# Mutating an antibody Fv against a DUF4974 domain-containing protein

The target was a DUF4974 domain-containing protein from uncultured Duncaniella sp.

Target sequence: MFENQPLRCIMRDLSRWYDFDYEFADSDIEEIIFLGSIPRYSDFTIAVSIIEKCSGLRISIRDGKVYIQRK

Starting Fv, numbered sequentially along each chain: VH: QVQLQQWGAGLLKPSETLSLTCAVYGGSLSGDYWSWIRQPPGKGLEWIGEIDDEGSTNYNPSLKSRVTISVDTSKNQFSLKLSSVTAADTAVYYCARDGDENFEFGLDNWGQGTLVTVSS VL: DVVMTQSPLSLPVTPGEPASISCRSSQSPSENTVVEYLDWYLQKPGQSPQLLIYLVKYRASGVPDRFSGSGSGTDFTLKISRVEAEDVGVYYCMQELDGRSTFGQGTKVEIK

All structures and outcomes here are computed predictions, and experiments might show something different.

## Trial 1: heavy-chain phenylalanine 103 to glycine; light-chain serine 30 to glutamate, asparagine 32 to arginine, valine 34 to proline

Predicted binding was weaker than for the starting design, which remained the running best. No reliable pose emerged. Heavy-chain Phe103, in CDR-H3, had covered target Met1, Ser37, Pro39 and Ile50, while light-chain Val34, in CDR-L1, had nestled among target Phe44, Val48, Ile59, Ser60 and Ile61. Disturbing both largely nonpolar patches may have been costly.

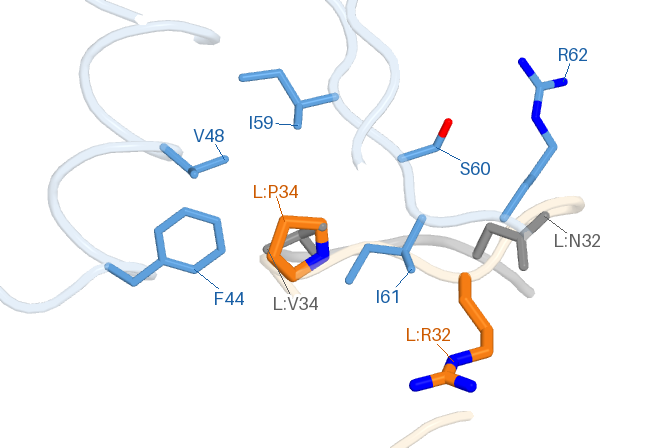
Light-chain valine 34 to proline and asparagine 32 to arginine near target Phe44, Val48 and Ile61, with old side chains gray, new ones orange and target residues blue. Dashes in these pictures mark polar contacts in a single prediction; only those that persist from model to model count as bonds in the text.

## Trial 2: light-chain glutamate 96 to tryptophan

The modelled interface deteriorated. Glu96, in CDR-L3, had formed a salt bridge with target Lys53, whereas tryptophan only grazed target Lys71. This lone mutation suggested that a negative charge served better here than aromatic bulk.

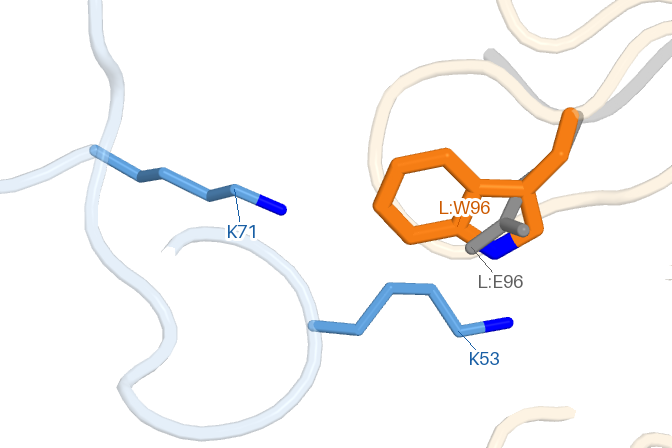
Light-chain glutamate 96 to tryptophan, with target Lys53 and Lys71.

## Trial 3: heavy-chain aspartate 100 to arginine; light-chain asparagine 32 to serine, tyrosine 37 to phenylalanine, tyrosine 58 to histidine

Computed binding went down sharply, leaving no dependable pose. Light-chain Tyr37 had hydrogen-bonded to target Glu52, which phenylalanine cannot do, and light-chain Tyr58 to target Asp43. Heavy-chain Arg100 may also have been repelled by target Lys53, though no mutation was isolated.

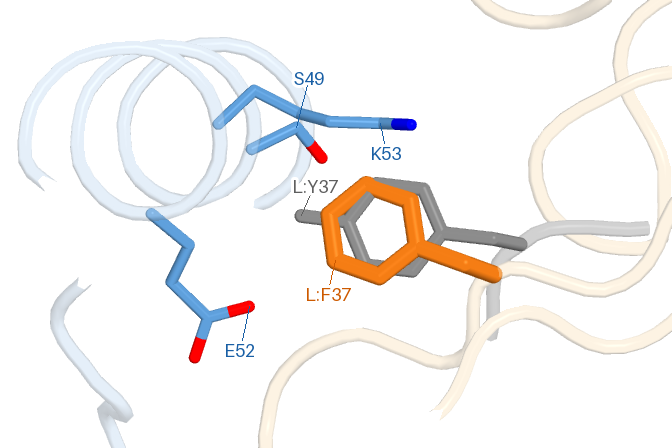
Light-chain tyrosine 37 to phenylalanine, with target Ser49, Glu52 and Lys53.

## Trial 4: heavy-chain phenylalanine 105 to leucine; light-chain serine 30 to proline

Predicted binding was stronger, and both mutations entered the running best. Heavy-chain Phe105 had lain against Ser49, Ile50 and Lys53 of the target helix; leucine kept only Ser49. Light-chain Pro30 rested against target Arg58, which serine had merely brushed, and light-chain Tyr37 gained a hydrogen bond to the backbone of target Ser49. Proline may have steadied CDR-L1, or the smaller leucine may have let the helix settle.

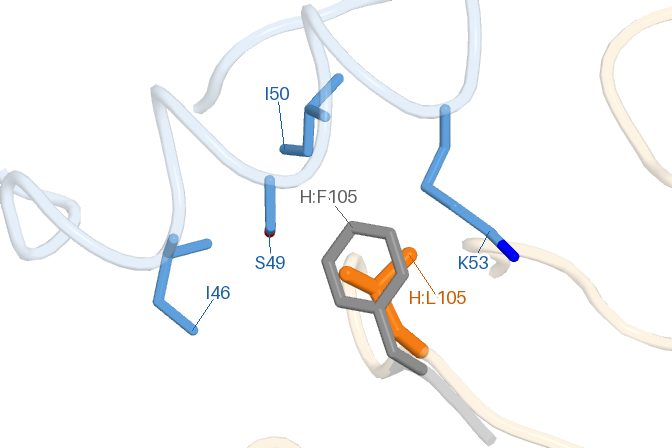
Heavy-chain phenylalanine 105 to leucine, with target Ser49, Ile50 and Lys53.

## Trial 5: light-chain proline 29 to leucine, asparagine 32 to lysine, tyrosine 37 to arginine, glutamate 96 to methionine

The modelled interface deteriorated badly, and the pose became uncertain. Methionine could not replace Glu96's salt bridge, and the Tyr37 ring that had lain against target Ser49 and Lys53 was gone. The added positive charges probably suited this basic surface poorly.

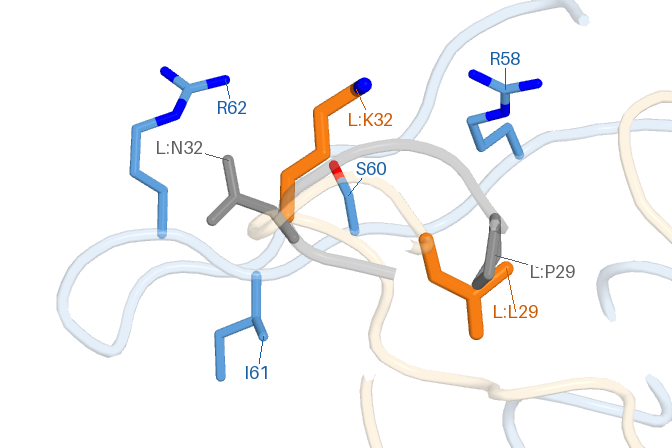
Light-chain asparagine 32 to lysine and proline 29 to leucine, with target Arg58, Ile61 and Arg62.

## Trial 6: heavy-chain aspartate 98 to tyrosine, aspartate 100 to glycine; light-chain proline 30 to lysine, asparagine 32 to aspartate

Computed binding barely moved, so the running best stood. Light-chain Asp32 gained salt bridges to target Arg58 and Arg62. However, light-chain Lys30 brought a like charge near that same Arg58, and heavy-chain Tyr98 replaced a salt bridge to target Lys53 with packing. Gains and losses may have cancelled.

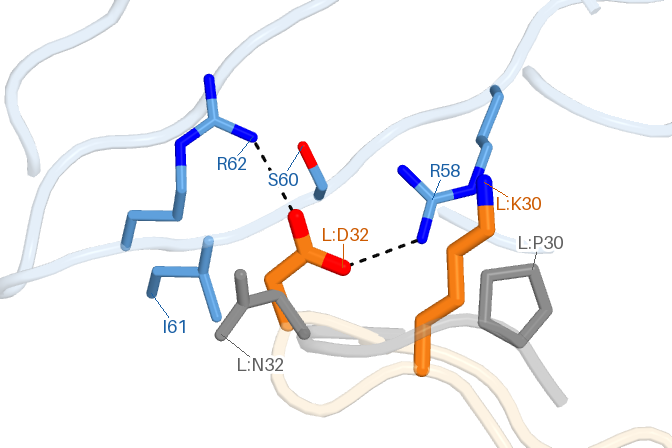
Light-chain asparagine 32 to aspartate and proline 30 to lysine, with target Arg58 and Arg62.

## Trial 7: heavy-chain phenylalanine 103 to tyrosine, leucine 105 to asparagine; light-chain asparagine 32 to leucine, tyrosine 58 to phenylalanine

Predicted binding was about the same, and nothing was kept. Light-chain Phe58 lost the hydrogen bond to target Asp43 but still lay against that residue, Thr45 and Ile46, hinting that the ring mattered more than the hydroxyl. Light-chain Leu32 preserved the backbone hydrogen bond to target Ile61, while heavy-chain Tyr103 retained only target Pro39.

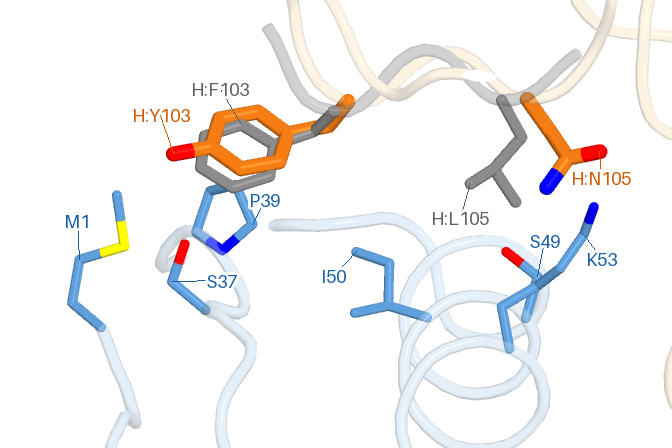
Heavy-chain phenylalanine 103 to tyrosine and leucine 105 to asparagine, with target Pro39, Ser49 and Lys53.

## Trial 8: light-chain valine 34 to leucine, valine 35 to tryptophan, tyrosine 37 to asparagine, glutamate 96 to arginine

Computed binding went down steeply, with no trustworthy pose. Both valines had fitted against target Val48, where larger side chains may not have had room. Arginine also reversed the charge facing target Lys53.

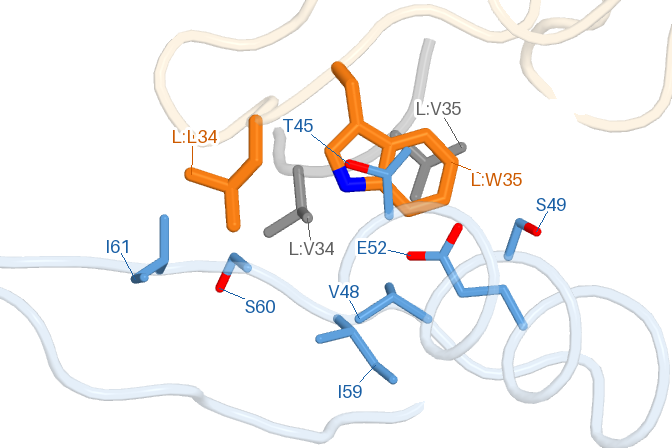
Light-chain valine 35 to tryptophan and valine 34 to leucine, laid onto the earlier design's pose beside target Val48, Ser49 and Ile59.

## Trial 9: light-chain proline 30 to phenylalanine, valine 34 to threonine

Predicted binding was far weaker, and the Fv could not be placed reliably. Threonine matches valine's shape but would bring a hydroxyl into a hydrophobic patch. Replacing proline beside target Arg58 could also have contributed.

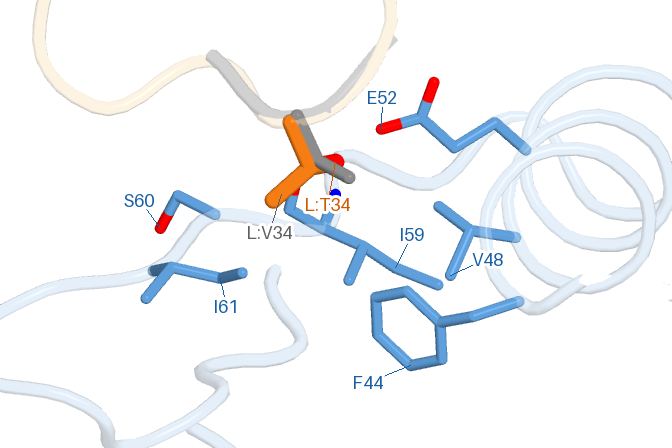
Light-chain valine 34 to threonine, with target Phe44, Val48, Ile59 and Ile61.

## Trial 10: heavy-chain tyrosine 33 to glutamine, phenylalanine 103 to tyrosine, leucine 105 to tyrosine; light-chain glutamate 96 to aspartate

The modelled interface held roughly level, leaving the running best in place. Light-chain Asp96 maintained the salt bridge to target Lys53 despite its shorter reach. Heavy-chain Tyr103 hydrogen-bonded to the backbone of target Ser37, and heavy-chain Tyr105 met target Ile50 and Lys53, but light-chain Tyr37 lost its backbone bond to target Ser49.

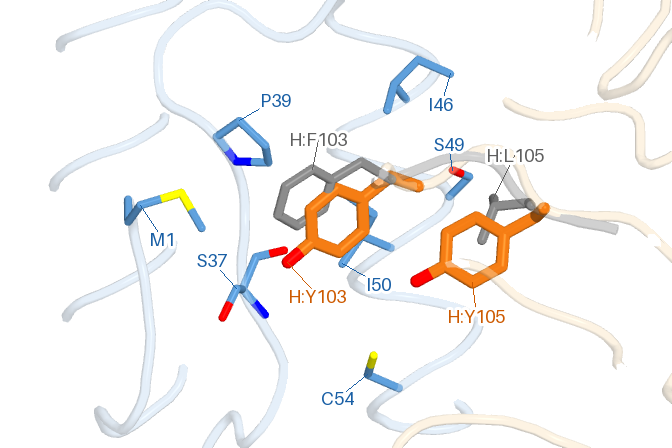
Heavy-chain phenylalanine 103 to tyrosine and leucine 105 to tyrosine, with target Ser37, Pro39 and Ile50.

## Trial 11: heavy-chain aspartate 98 to asparagine, phenylalanine 103 to methionine; light-chain tyrosine 54 to glycine, tyrosine 58 to arginine

Computed binding went down. Heavy-chain Asn98 offered target Lys53 a hydrogen bond in place of a salt bridge. Heavy-chain Met103 reached target Ile46 but left Met1 and Ser37, and light-chain Arg58 kept only target Ile46. Losing these broad aromatic surfaces plausibly loosened the fit.

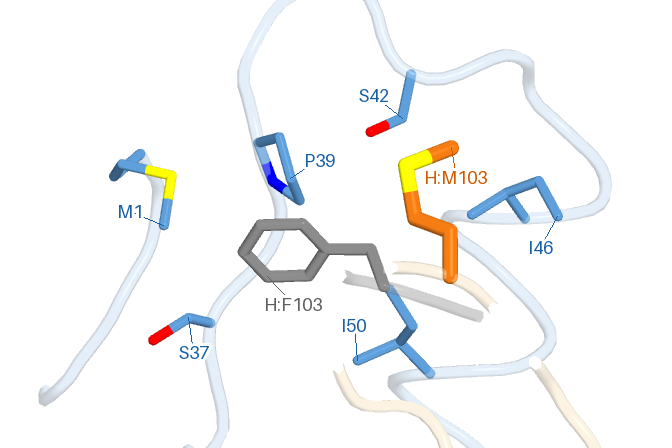
Heavy-chain phenylalanine 103 to methionine, with target Met1, Ser37, Pro39 and Ile46.

## Trial 12: heavy-chain aspartate 100 to isoleucine

The modelled interface improved, and Ile100 joined the running best. Aspartate had only skimmed target Ile50 and Cys54, whereas isoleucine packed against target Lys53. Lysine has a hydrocarbon stem beneath its charged tip, which probably made a good partner for this nonpolar CDR-H3 side chain.

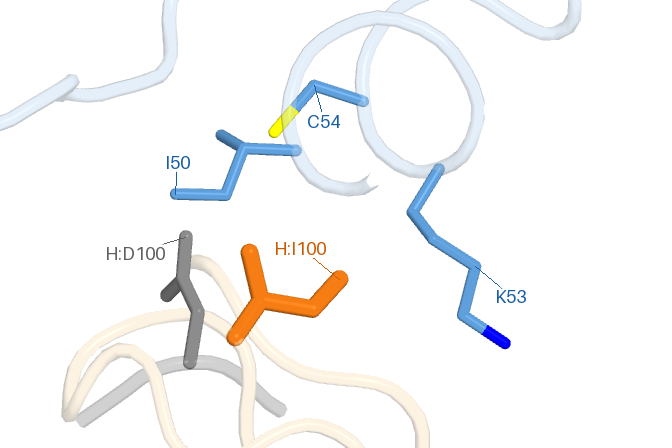
Heavy-chain aspartate 100 to isoleucine, with target Ile50, Lys53 and Cys54.

## Trial 13: heavy-chain aspartate 98 to glutamate, isoleucine 100 to aspartate, leucine 105 to phenylalanine; light-chain asparagine 32 to phenylalanine

Predicted binding was weaker. Heavy-chain Glu98 kept the salt bridge to target Lys53, and light-chain Phe32 kept the backbone bond to target Ile61. Restoring heavy-chain Asp100 removed the packing on target Lys53, a likely cost given the previous trial, even though heavy-chain Phe105 regained its helix contacts.

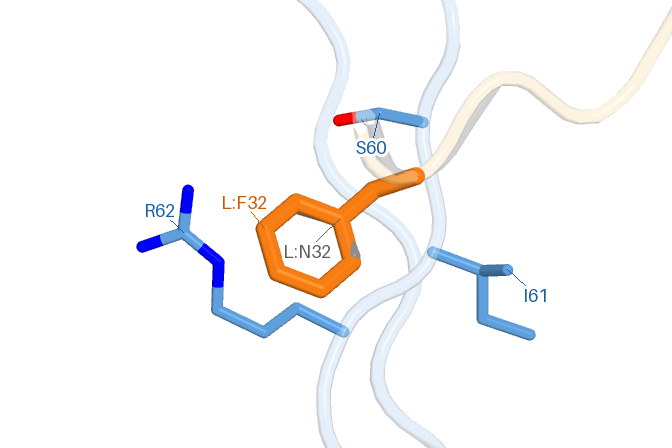
Light-chain asparagine 32 to phenylalanine, with target Ser60, Ile61 and Arg62.

## Trial 14: light-chain asparagine 32 to glycine, leucine 38 to phenylalanine, lysine 57 to serine, glycine 99 to aspartate

Computed binding went up, and all four mutations passed into the running best. Asp99, in CDR-L3, formed a new salt bridge with target Lys71, a plausible but unisolated source of the gain. Gly32 gave up packing on target Ile61 while keeping the backbone bond. Light-chain positions 38 and 57 made no steady target contact before or after, leaving their roles unexplained.

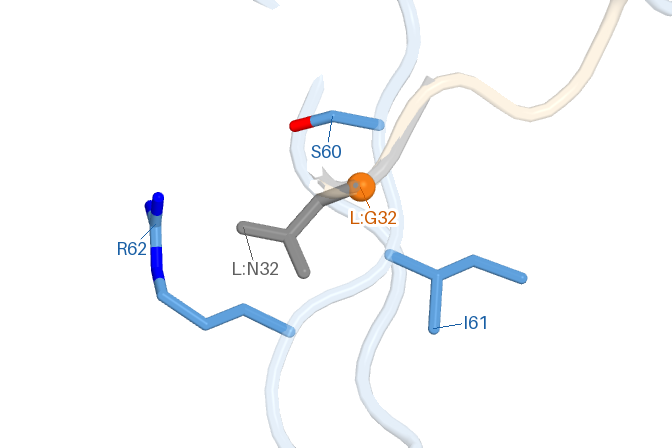
Light-chain asparagine 32 to glycine, with target Ser60, Ile61 and Arg62.

## Trial 15: heavy-chain phenylalanine 103 to leucine; light-chain proline 29 to tyrosine, glycine 32 to lysine, valine 34 to glycine

The modelled interface deteriorated greatly. Light-chain Gly34 made a backbone bond to target Ile59 but surrendered valine's hydrophobic packing. Light-chain Lys32 lost the bond to target Ile61 and approached the like-charged Arg62. Heavy-chain Leu103 no longer covered target Met1 or Ser37, and heavy-chain Asp98 lost its salt bridge, so the damage appeared widespread.

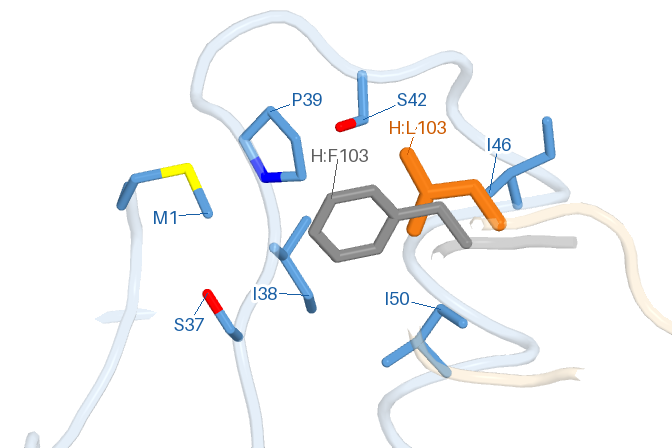
Heavy-chain phenylalanine 103 to leucine, with target Met1, Ser37, Pro39 and Ile50.

## The final design and the target's preferences

The overall best came from trial 14, with a confidently modelled interface and far stronger predicted binding than the start. It carried heavy-chain Ile100 and Leu105, and light-chain Pro30, Gly32, Phe38, Ser57 and Asp99.

Final design: VH: QVQLQQWGAGLLKPSETLSLTCAVYGGSLSGDYWSWIRQPPGKGLEWIGEIDDEGSTNYNPSLKSRVTISVDTSKNQFSLKLSSVTAADTAVYYCARDGIENFELGLDNWGQGTLVTVSS VL: DVVMTQSPLSLPVTPGEPASISCRSSQSPPEGTVVEYFDWYLQKPGQSPQLLIYLVSYRASGVPDRFSGSGSGTDFTLKISRVEAEDVGVYYCMQELDDRSTFGQGTKVEIK

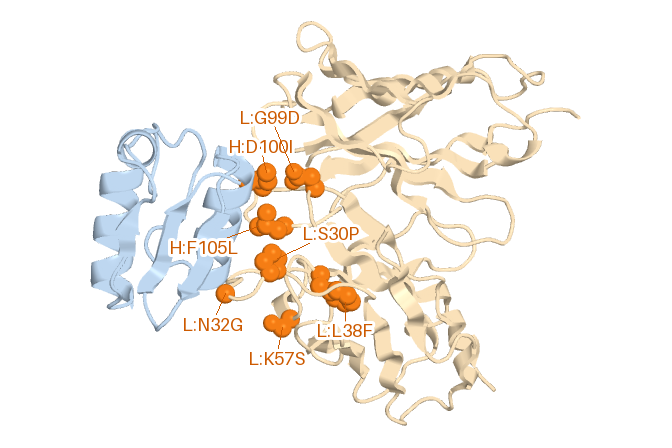
The final complex, with the target pale blue, the binder pale orange and side chains differing from the start as orange spheres.

The predictions favored surrounding target Lys53 with acidic side chains at heavy-chain 98 and light-chain 96, plus nonpolar packing from heavy-chain Ile100. Light-chain Asp99 supplied a further acid for target Lys71. They also favored light-chain Val34 and Val35 against target Val48, light-chain Tyr37 beside target Ser49 and Glu52, and aromatic rings at heavy-chain 103 and light-chain 58. Light-chain 32 accepted varied side chains while its backbone paired with target Ile61.

Changes to avoid, on these predictions, were removing the charge at light-chain 96, placing lysine or arginine at light-chain 32, and replacing light-chain Val34 or Tyr37. Only the first was tested alone, so the others remained inferences from combined mutations.